# Shaping a minibinder against thioredoxin

The starting design is an 85-residue helical minibinder that lays its second and third helices against a gammaproteobacterial thioredoxin. All structures and binding effects described here are computed, and none has been measured.

Target sequence: MNVEEIRSEQHFSDVLASNNKVLIDFWAPWCGPCRVMSPVFEQVADEKSDNIKAIKINIDDMPALAQKYGIRSIPSLLLLKNRLVISEHLGAAPKNDVLTWLNEH

Starting binder sequence: PPEEEYSSEEKEEVYRKLRKLYEKLKKYREEIDKSSNGAYVTVFYIVERIIENGEPDDHTLEDLKEMLKHLEKLEKILEEEEENQ

Co-folded model of the target and the binder:
Amino acid sequence: MNVEEIRSEQHFSDVLASNNKVLIDFWAPWCGPCRVMSPVFEQVADEKSDNIKAIKINIDDMPALAQKYGIRSIPSLLLLKNRLVISEHLGAAPKNDVLTWLNEH
Amino acid sequence: PPEEEYSSEEKEEVYRKLRKLYEKLKKYREEIDKSSNGAYVTVFYIVERIIENGEPDDHTLEDLKEMLKHLEKLEKILEEEEENQ
Repeated sequence: MNVEEIRSEQHFSDVLASNNKVLIDFWAPWCGPCRVMSPVFEQVADEKSDNIKAIKINIDDMPALAQKYGIRSIPSLLLLKNRLVISEHLGAAPKNDVLTWLNEH
Repeated sequence: PPEEEYSSEEKEEVYRKLRKLYEKLKKYREEIDKSSNGAYVTVFYIVERIIENGEPDDHTLEDLKEMLKHLEKLEKILEEEEENQ
């Protein structure tokens, strides 16, 4: 429930305008590891909901955003602060690894 | 007939097609990196890791078929660009 799916580039722009810290999960339906990561991402989003806006971007629906951020691997988590990418986490991982990565920023 | 055995043969066939297409496409890496469709670029690099690094089998047959469709679309785009030059 705390994860918002991006439906357009304007939607993405509005989310960035309204939220200082944004966590993005880039994914696709044909990506096996993305299916493993999805419940982990939901748990992370729930735990960080007071501080971080969590969104998902389906690269088949939003190929221009995948290109803009140079996505060459999925799942990819990007942490944005004030619209700037400050860190990325590549690949599926357990919840605690993702939380540890987030706590470093 | 066991579906696991049939699916394994079909999966190997798709894998072989992916490898053949990847070997053709890797010569056009600069053109691929400039592609306007980031999903095709992403699939190219995923398949590269599978082929070059021996990815564990965590993709279903349907996943691999979809990756193949993405690479086939990328191939068509590159062929059209070459013909227009």

The binder's V43 and I46 on helix 2, and D63, E66, M67 and H70 on helix 3, gather around the target's W30. Binder T42 rests against the target's I59 and I71–I74. Salt bridges join binder D33 to target R72 and binder D63 to target R35.

Every change is made in the binder, and each variant is built from and compared with the best design so far, the incumbent.

## Around the target's W30 and R72

What does R49E + L78V do? The variant is predicted to bind worse. On helix 2, R49 donates a hydrogen bond to the backbone of target R72, which glutamate cannot do, and binder T42 also loses touch with target I74. Position 78 on helix 3 has no lasting contact either way, so position 49 is the likelier cause.

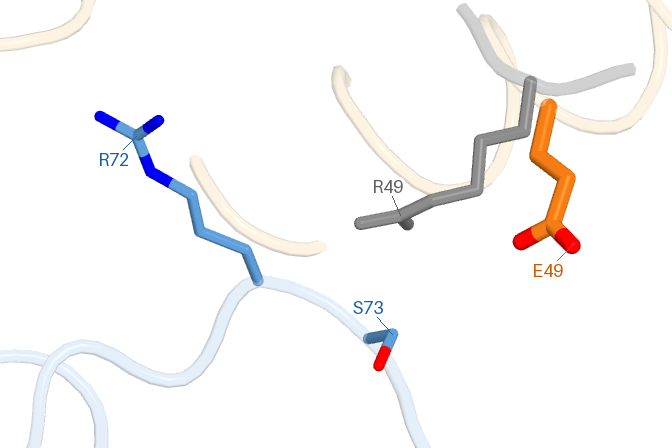
R49E near target R72 and S73, with the old side chain gray, the new one orange and target residues blue. These views use one predicted model apiece and draw its polar contacts as dashes; the text goes by what most predictions agree on, which may be fewer bonds.

How does I46R + M67L fare? Predicted binding is greatly reduced, and no reliable pose emerges. Both original residues touch target W30, and I46 also meets target I74. A charged arginine probably suits this nonpolar patch poorly, although leucine's branched shape could contribute too.

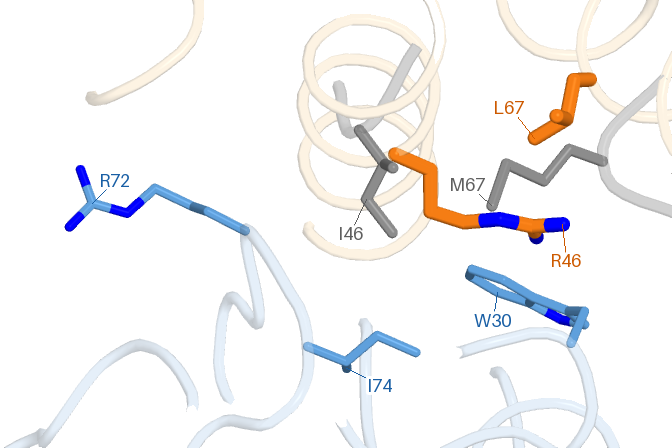
I46R + M67L, with target W30, R72 and I74.

What about E66Y + M67E + H70K? The modelled interaction gets much weaker, again without a dependable pose. All three original helix 3 residues lie against target W30, and H70 hydrogen-bonds to target D60. Placing a carboxylate where methionine covers the tryptophan ring may be costly, but the changes cannot be separated.

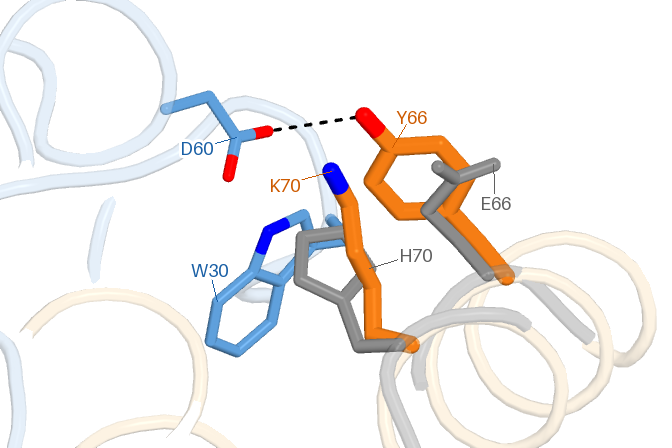
H70K and E66Y, with target W30 and D60.

Does I46V + D58L + E66K make a difference? Predicted binding is essentially unchanged, so the incumbent stays. The shorter V46 keeps target W30 but no longer reaches I74. In the loop before helix 3, L58 adds target G32 to the existing P33 contact, while K66 leans on W30 as glutamate does. Binder T42 loses target R72 and binder H70 loses W30, so gains and losses may cancel.

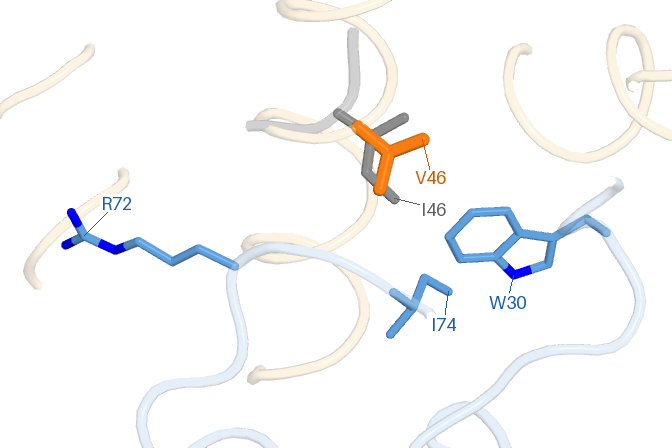
I46V, with target W30, R72 and I74.

What follows from G38A + R49K? These changes are expected to reduce affinity. At the start of helix 2, G38 makes a backbone hydrogen bond with target P63, whereas alanine sits against target A66 and Q67. K49 bonds to target S73 instead of the R72 backbone. Binder T42 loses both its packing and its hydrogen bond with target I71, and binder E66 approaches the like-charged target D60. Even a methyl group may be enough to shift the helix.

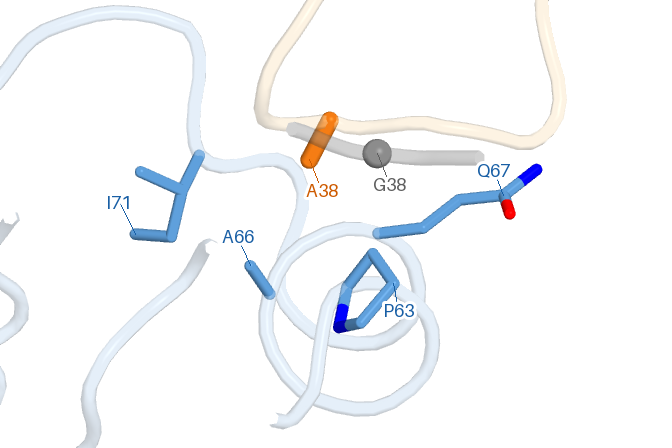
G38A, with target P63, A66, Q67 and I71.

## The target's C31–P33 segment and the face of binder helix 2

Where does I46V + D58L + H59Y lead? It is predicted to bind better and becomes the incumbent. In the binder's loop, H59 only grazes the target, but Y59 lies against target C31, G32 and P33. L58 stays on P33, and V46 keeps W30 while giving up I74. A broad ring and a leucine plausibly suit this largely nonpolar surface.

The gain comes despite losing binder G38's hydrogen bond, T42's contact with target R72 and H70's with target W30. Comparison with I46V + D58L + E66K points to the tyrosine, though that variant's lysine prevents a clean test.

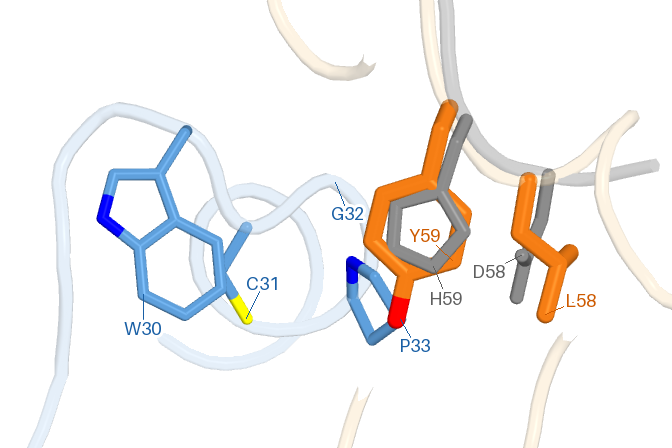
H59Y and D58L, with target W30, C31, G32 and P33.

What happens with A39R + Y45F? Predicted binding is reduced. On helix 2, the small A39 fits against target I59, whereas arginine turns to target D60 and bonds to its backbone. Binder H70 loses its own bond to D60, though it regains W30. F45 still meets target R72, so the rearrangement around D60 seems the more likely problem.

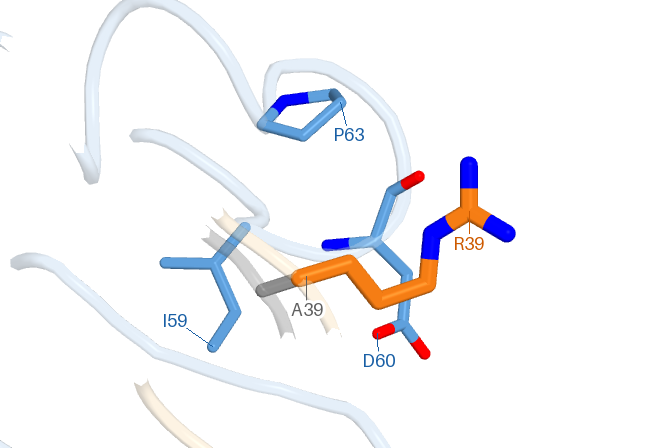
A39R, with target I59, D60 and P63.

How does the binder respond to G38Y + Y45H? It is predicted to bind far worse. Where glycine only brushes the target, Y38 presses on target A66, Q67, G70 and I71 and hydrogen-bonds to R72. H45 keeps its contact with R72, but binder T42 trades target I71 for R72. The bulky ring may make its new contacts at the expense of the helix's close fit.

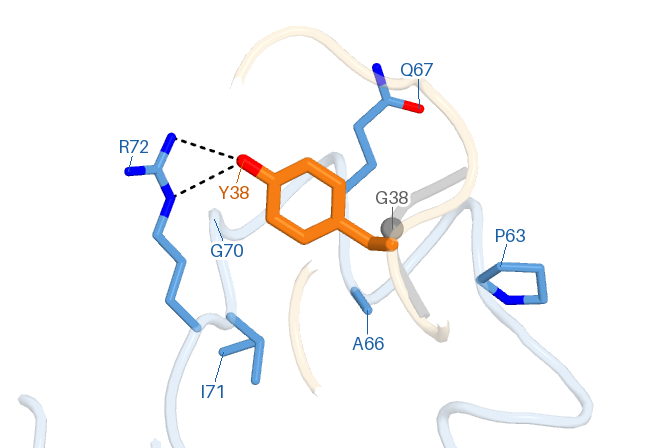
G38Y, with target P63, A66, Q67, G70, I71 and R72.

## The binder's outer positions and the edge near target R35

What comes of R19Q + P56E? The pair is expected to enhance affinity and is carried forward. Neither position 19 on helix 1 nor position 56 in the loop touches the target consistently, before or after. The contacts do not explain this result.

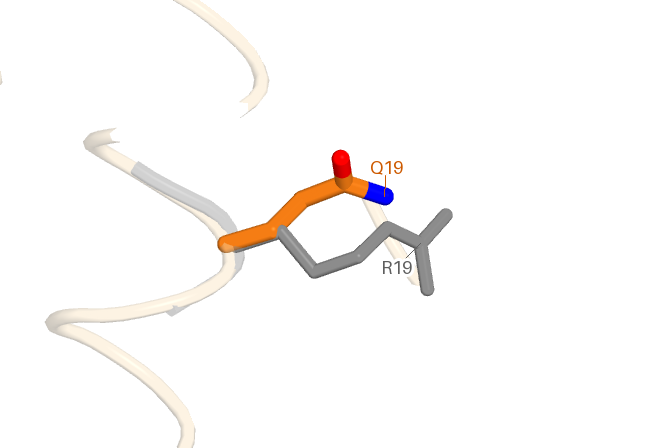
R19Q, with no target residue close enough to draw.

And I32V + E52K? Predicted binding stays about level, and the pair is not kept. These positions on helices 1 and 2 make no lasting target contact in either form, which fits the tolerance of a smaller side chain and a reversed charge.

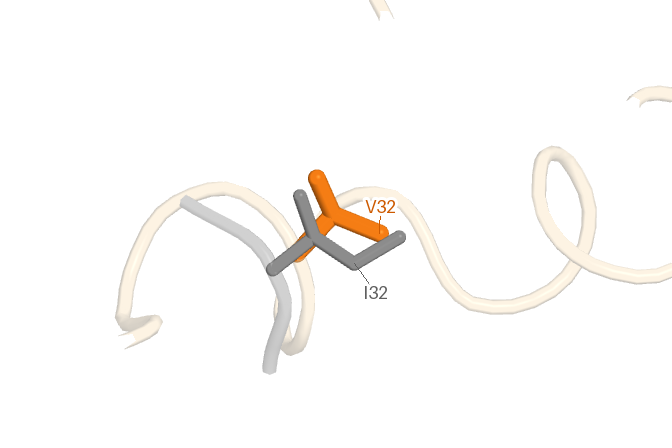
I32V, with no target residue close enough to draw.

What is the effect of K34N + D63N? The modelled interaction gets weaker. N63 still touches target W30, but the neutral amide cannot keep aspartate's salt bridge with target R35. Position 34 on helix 1 has no stable target contact, so the missing charge at 63 is the likelier explanation.

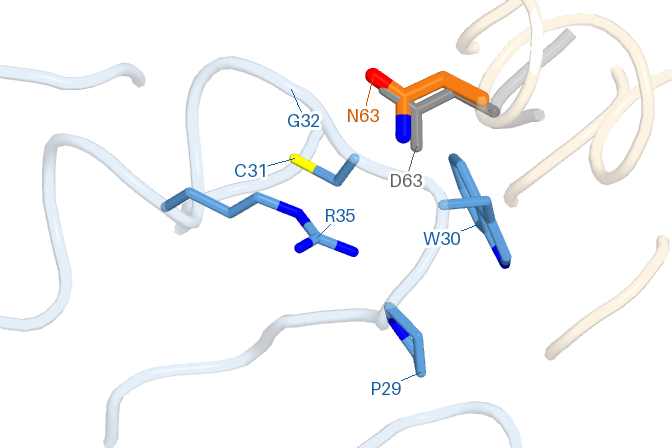
D63N, with target P29, W30, C31, G32 and R35.

How does G38S + V46L + D63H compare? Predicted binding drops sharply, leaving no trustworthy pose. In the incumbent, G38 once more bonds to target P63, V46 touches target W30, and D63 pairs with target R35. Adding a side chain at 38, reshaping 46 and removing the charge at 63 could each disturb the fit.

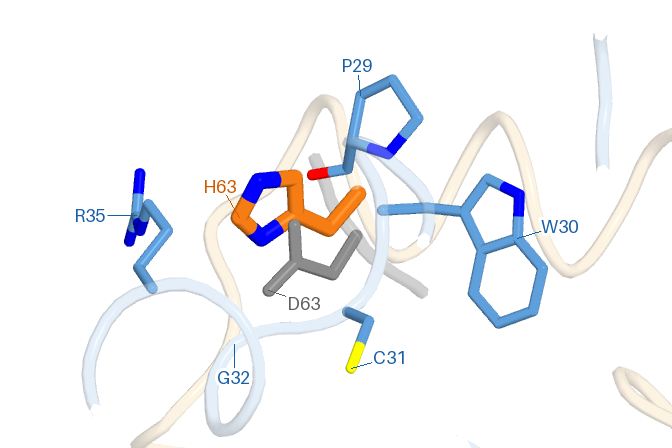
D63H, with target P29, W30, C31, G32 and R35.

Does E12R + I32V + E81I matter? Predicted affinity is much the same, and the incumbent remains. Positions 12 and 32 on helix 1 and 81 on helix 3 do not engage the target steadily with either set of side chains.

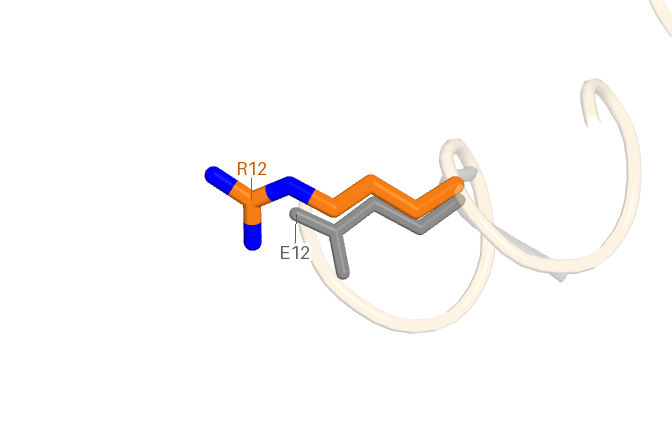
E12R, with no target residue close enough to draw.

## The binder loop facing target P63 and Q67

What does N37F + A39L + Y45D bring? It is expected to reduce affinity greatly. F37 only skims target Q67, L39 stays on target I59, and D45 replaces tyrosine's packing on target R72 with a salt bridge. Binder H70 regains target W30, but S35 loses its backbone bond to Q67, T42 loses I71, and binder R29 comes near the like-charged R72. The larger residues at 37 and 39 may unseat the helix, and the new salt bridge does not rescue the variant.

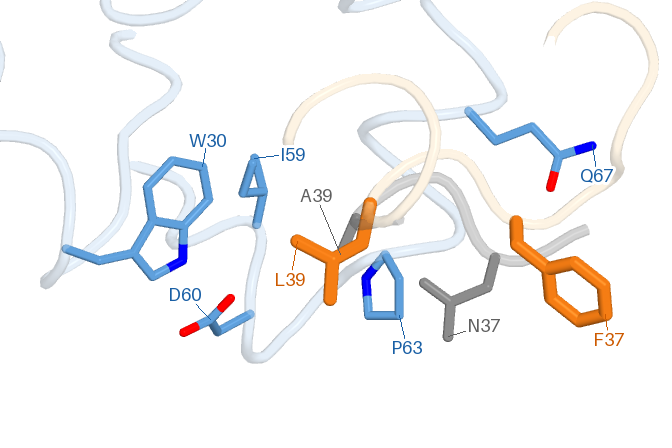
A39L and N37F, with target W30, I59, D60, P63 and Q67.

What results from S35E + S36P? Predicted binding is improved, and this variant becomes the incumbent. The backbone bond from S35 to target Q67 disappears, and both new residues touch the target only lightly. Proline may stiffen the loop in a useful shape, but the contacts alone do not account for the gain.

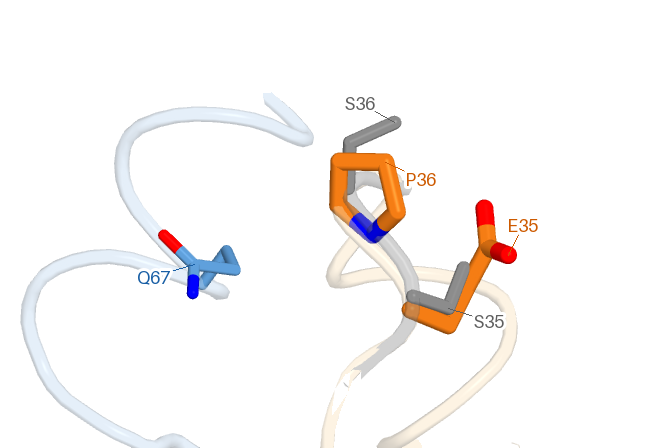
S35E + S36P, with target Q67.

How does E35M + N37Y + L58M turn out? The modelled interaction gets far weaker. Binder N37 rests on target P63, whereas Y37 reaches to target Q67, G70 and R72, hydrogen-bonding to the last. M35 makes no lasting contact, and M58 stays on target P33. Binder A39 picks up target D60, but G38 loses its bond to P63 and T42 loses I71 and I74. A large ring again appears to displace helix 2.

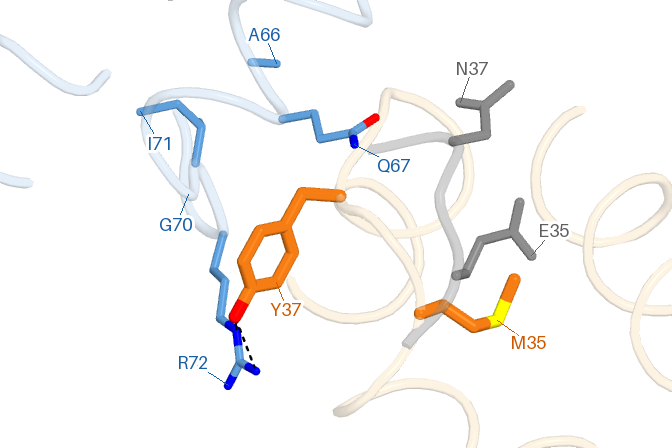
N37Y and E35M, with the old binder laid onto the new pose near target A66, Q67, G70, I71 and R72.

What about N37L + M67K? The variant is predicted to bind much worse, with no convincing pose. It replaces the asparagine against target P63 and puts a charge where methionine covers target W30. Either could be responsible.

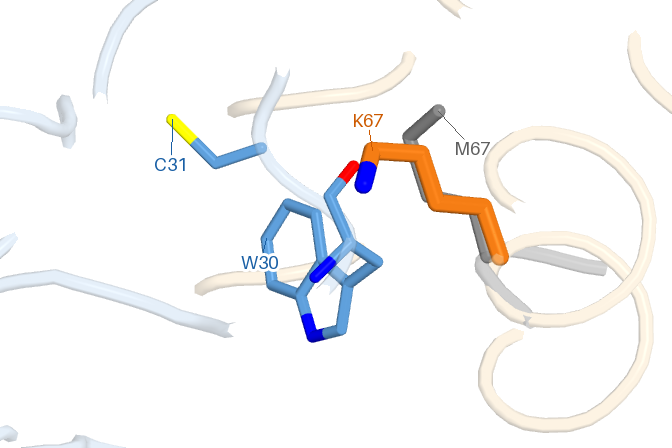
M67K, with the variant laid onto the earlier design's pose beside target W30 and C31.

## What this target wants from a binder

The best design carries R19Q + S35E + S36P + I46V + P56E + D58L + H59Y. It is predicted to bind far better than the start, and its modelled interface is confident.

Final binder sequence: PPEEEYSSEEKEEVYRKLQKLYEKLKKYREEIDKEPNGAYVTVFYVVERIIENGEEDLYTLEDLKEMLKHLEKLEKILEEEEENQ

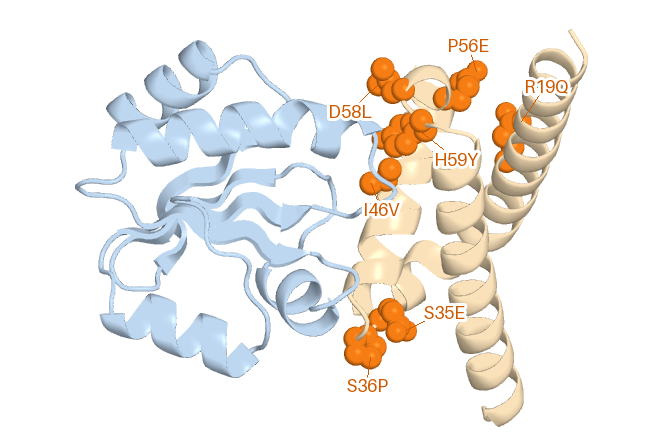
The final complex, with the target pale blue, the binder pale orange and side chains that differ from the start as orange spheres.

The predictions favor nonpolar cover for the target's W30, from binder V43, valine or isoleucine at 46, and M67. Every variant replacing M67 loses its pose, though always alongside other changes. Against the target's C31–P33 segment, they favor binder L58 together with Y59.

They also favor a close seat for helix 2, with binder N37, G38 and A39 left compact and T42 held against target I71. Around the edge, the preferred design keeps binder D63 paired with target R35, H70 with target D60, and D33 and Y45 with target R72. It also retains R49 and carries E35 and P36 in the loop.

Since changes come in groups, these preferences are inferences. The predictions argue against bulk at binder positions 37–39, charge at 46 or 67, and loss of the acid at 63, even when a variant offers new contacts in return.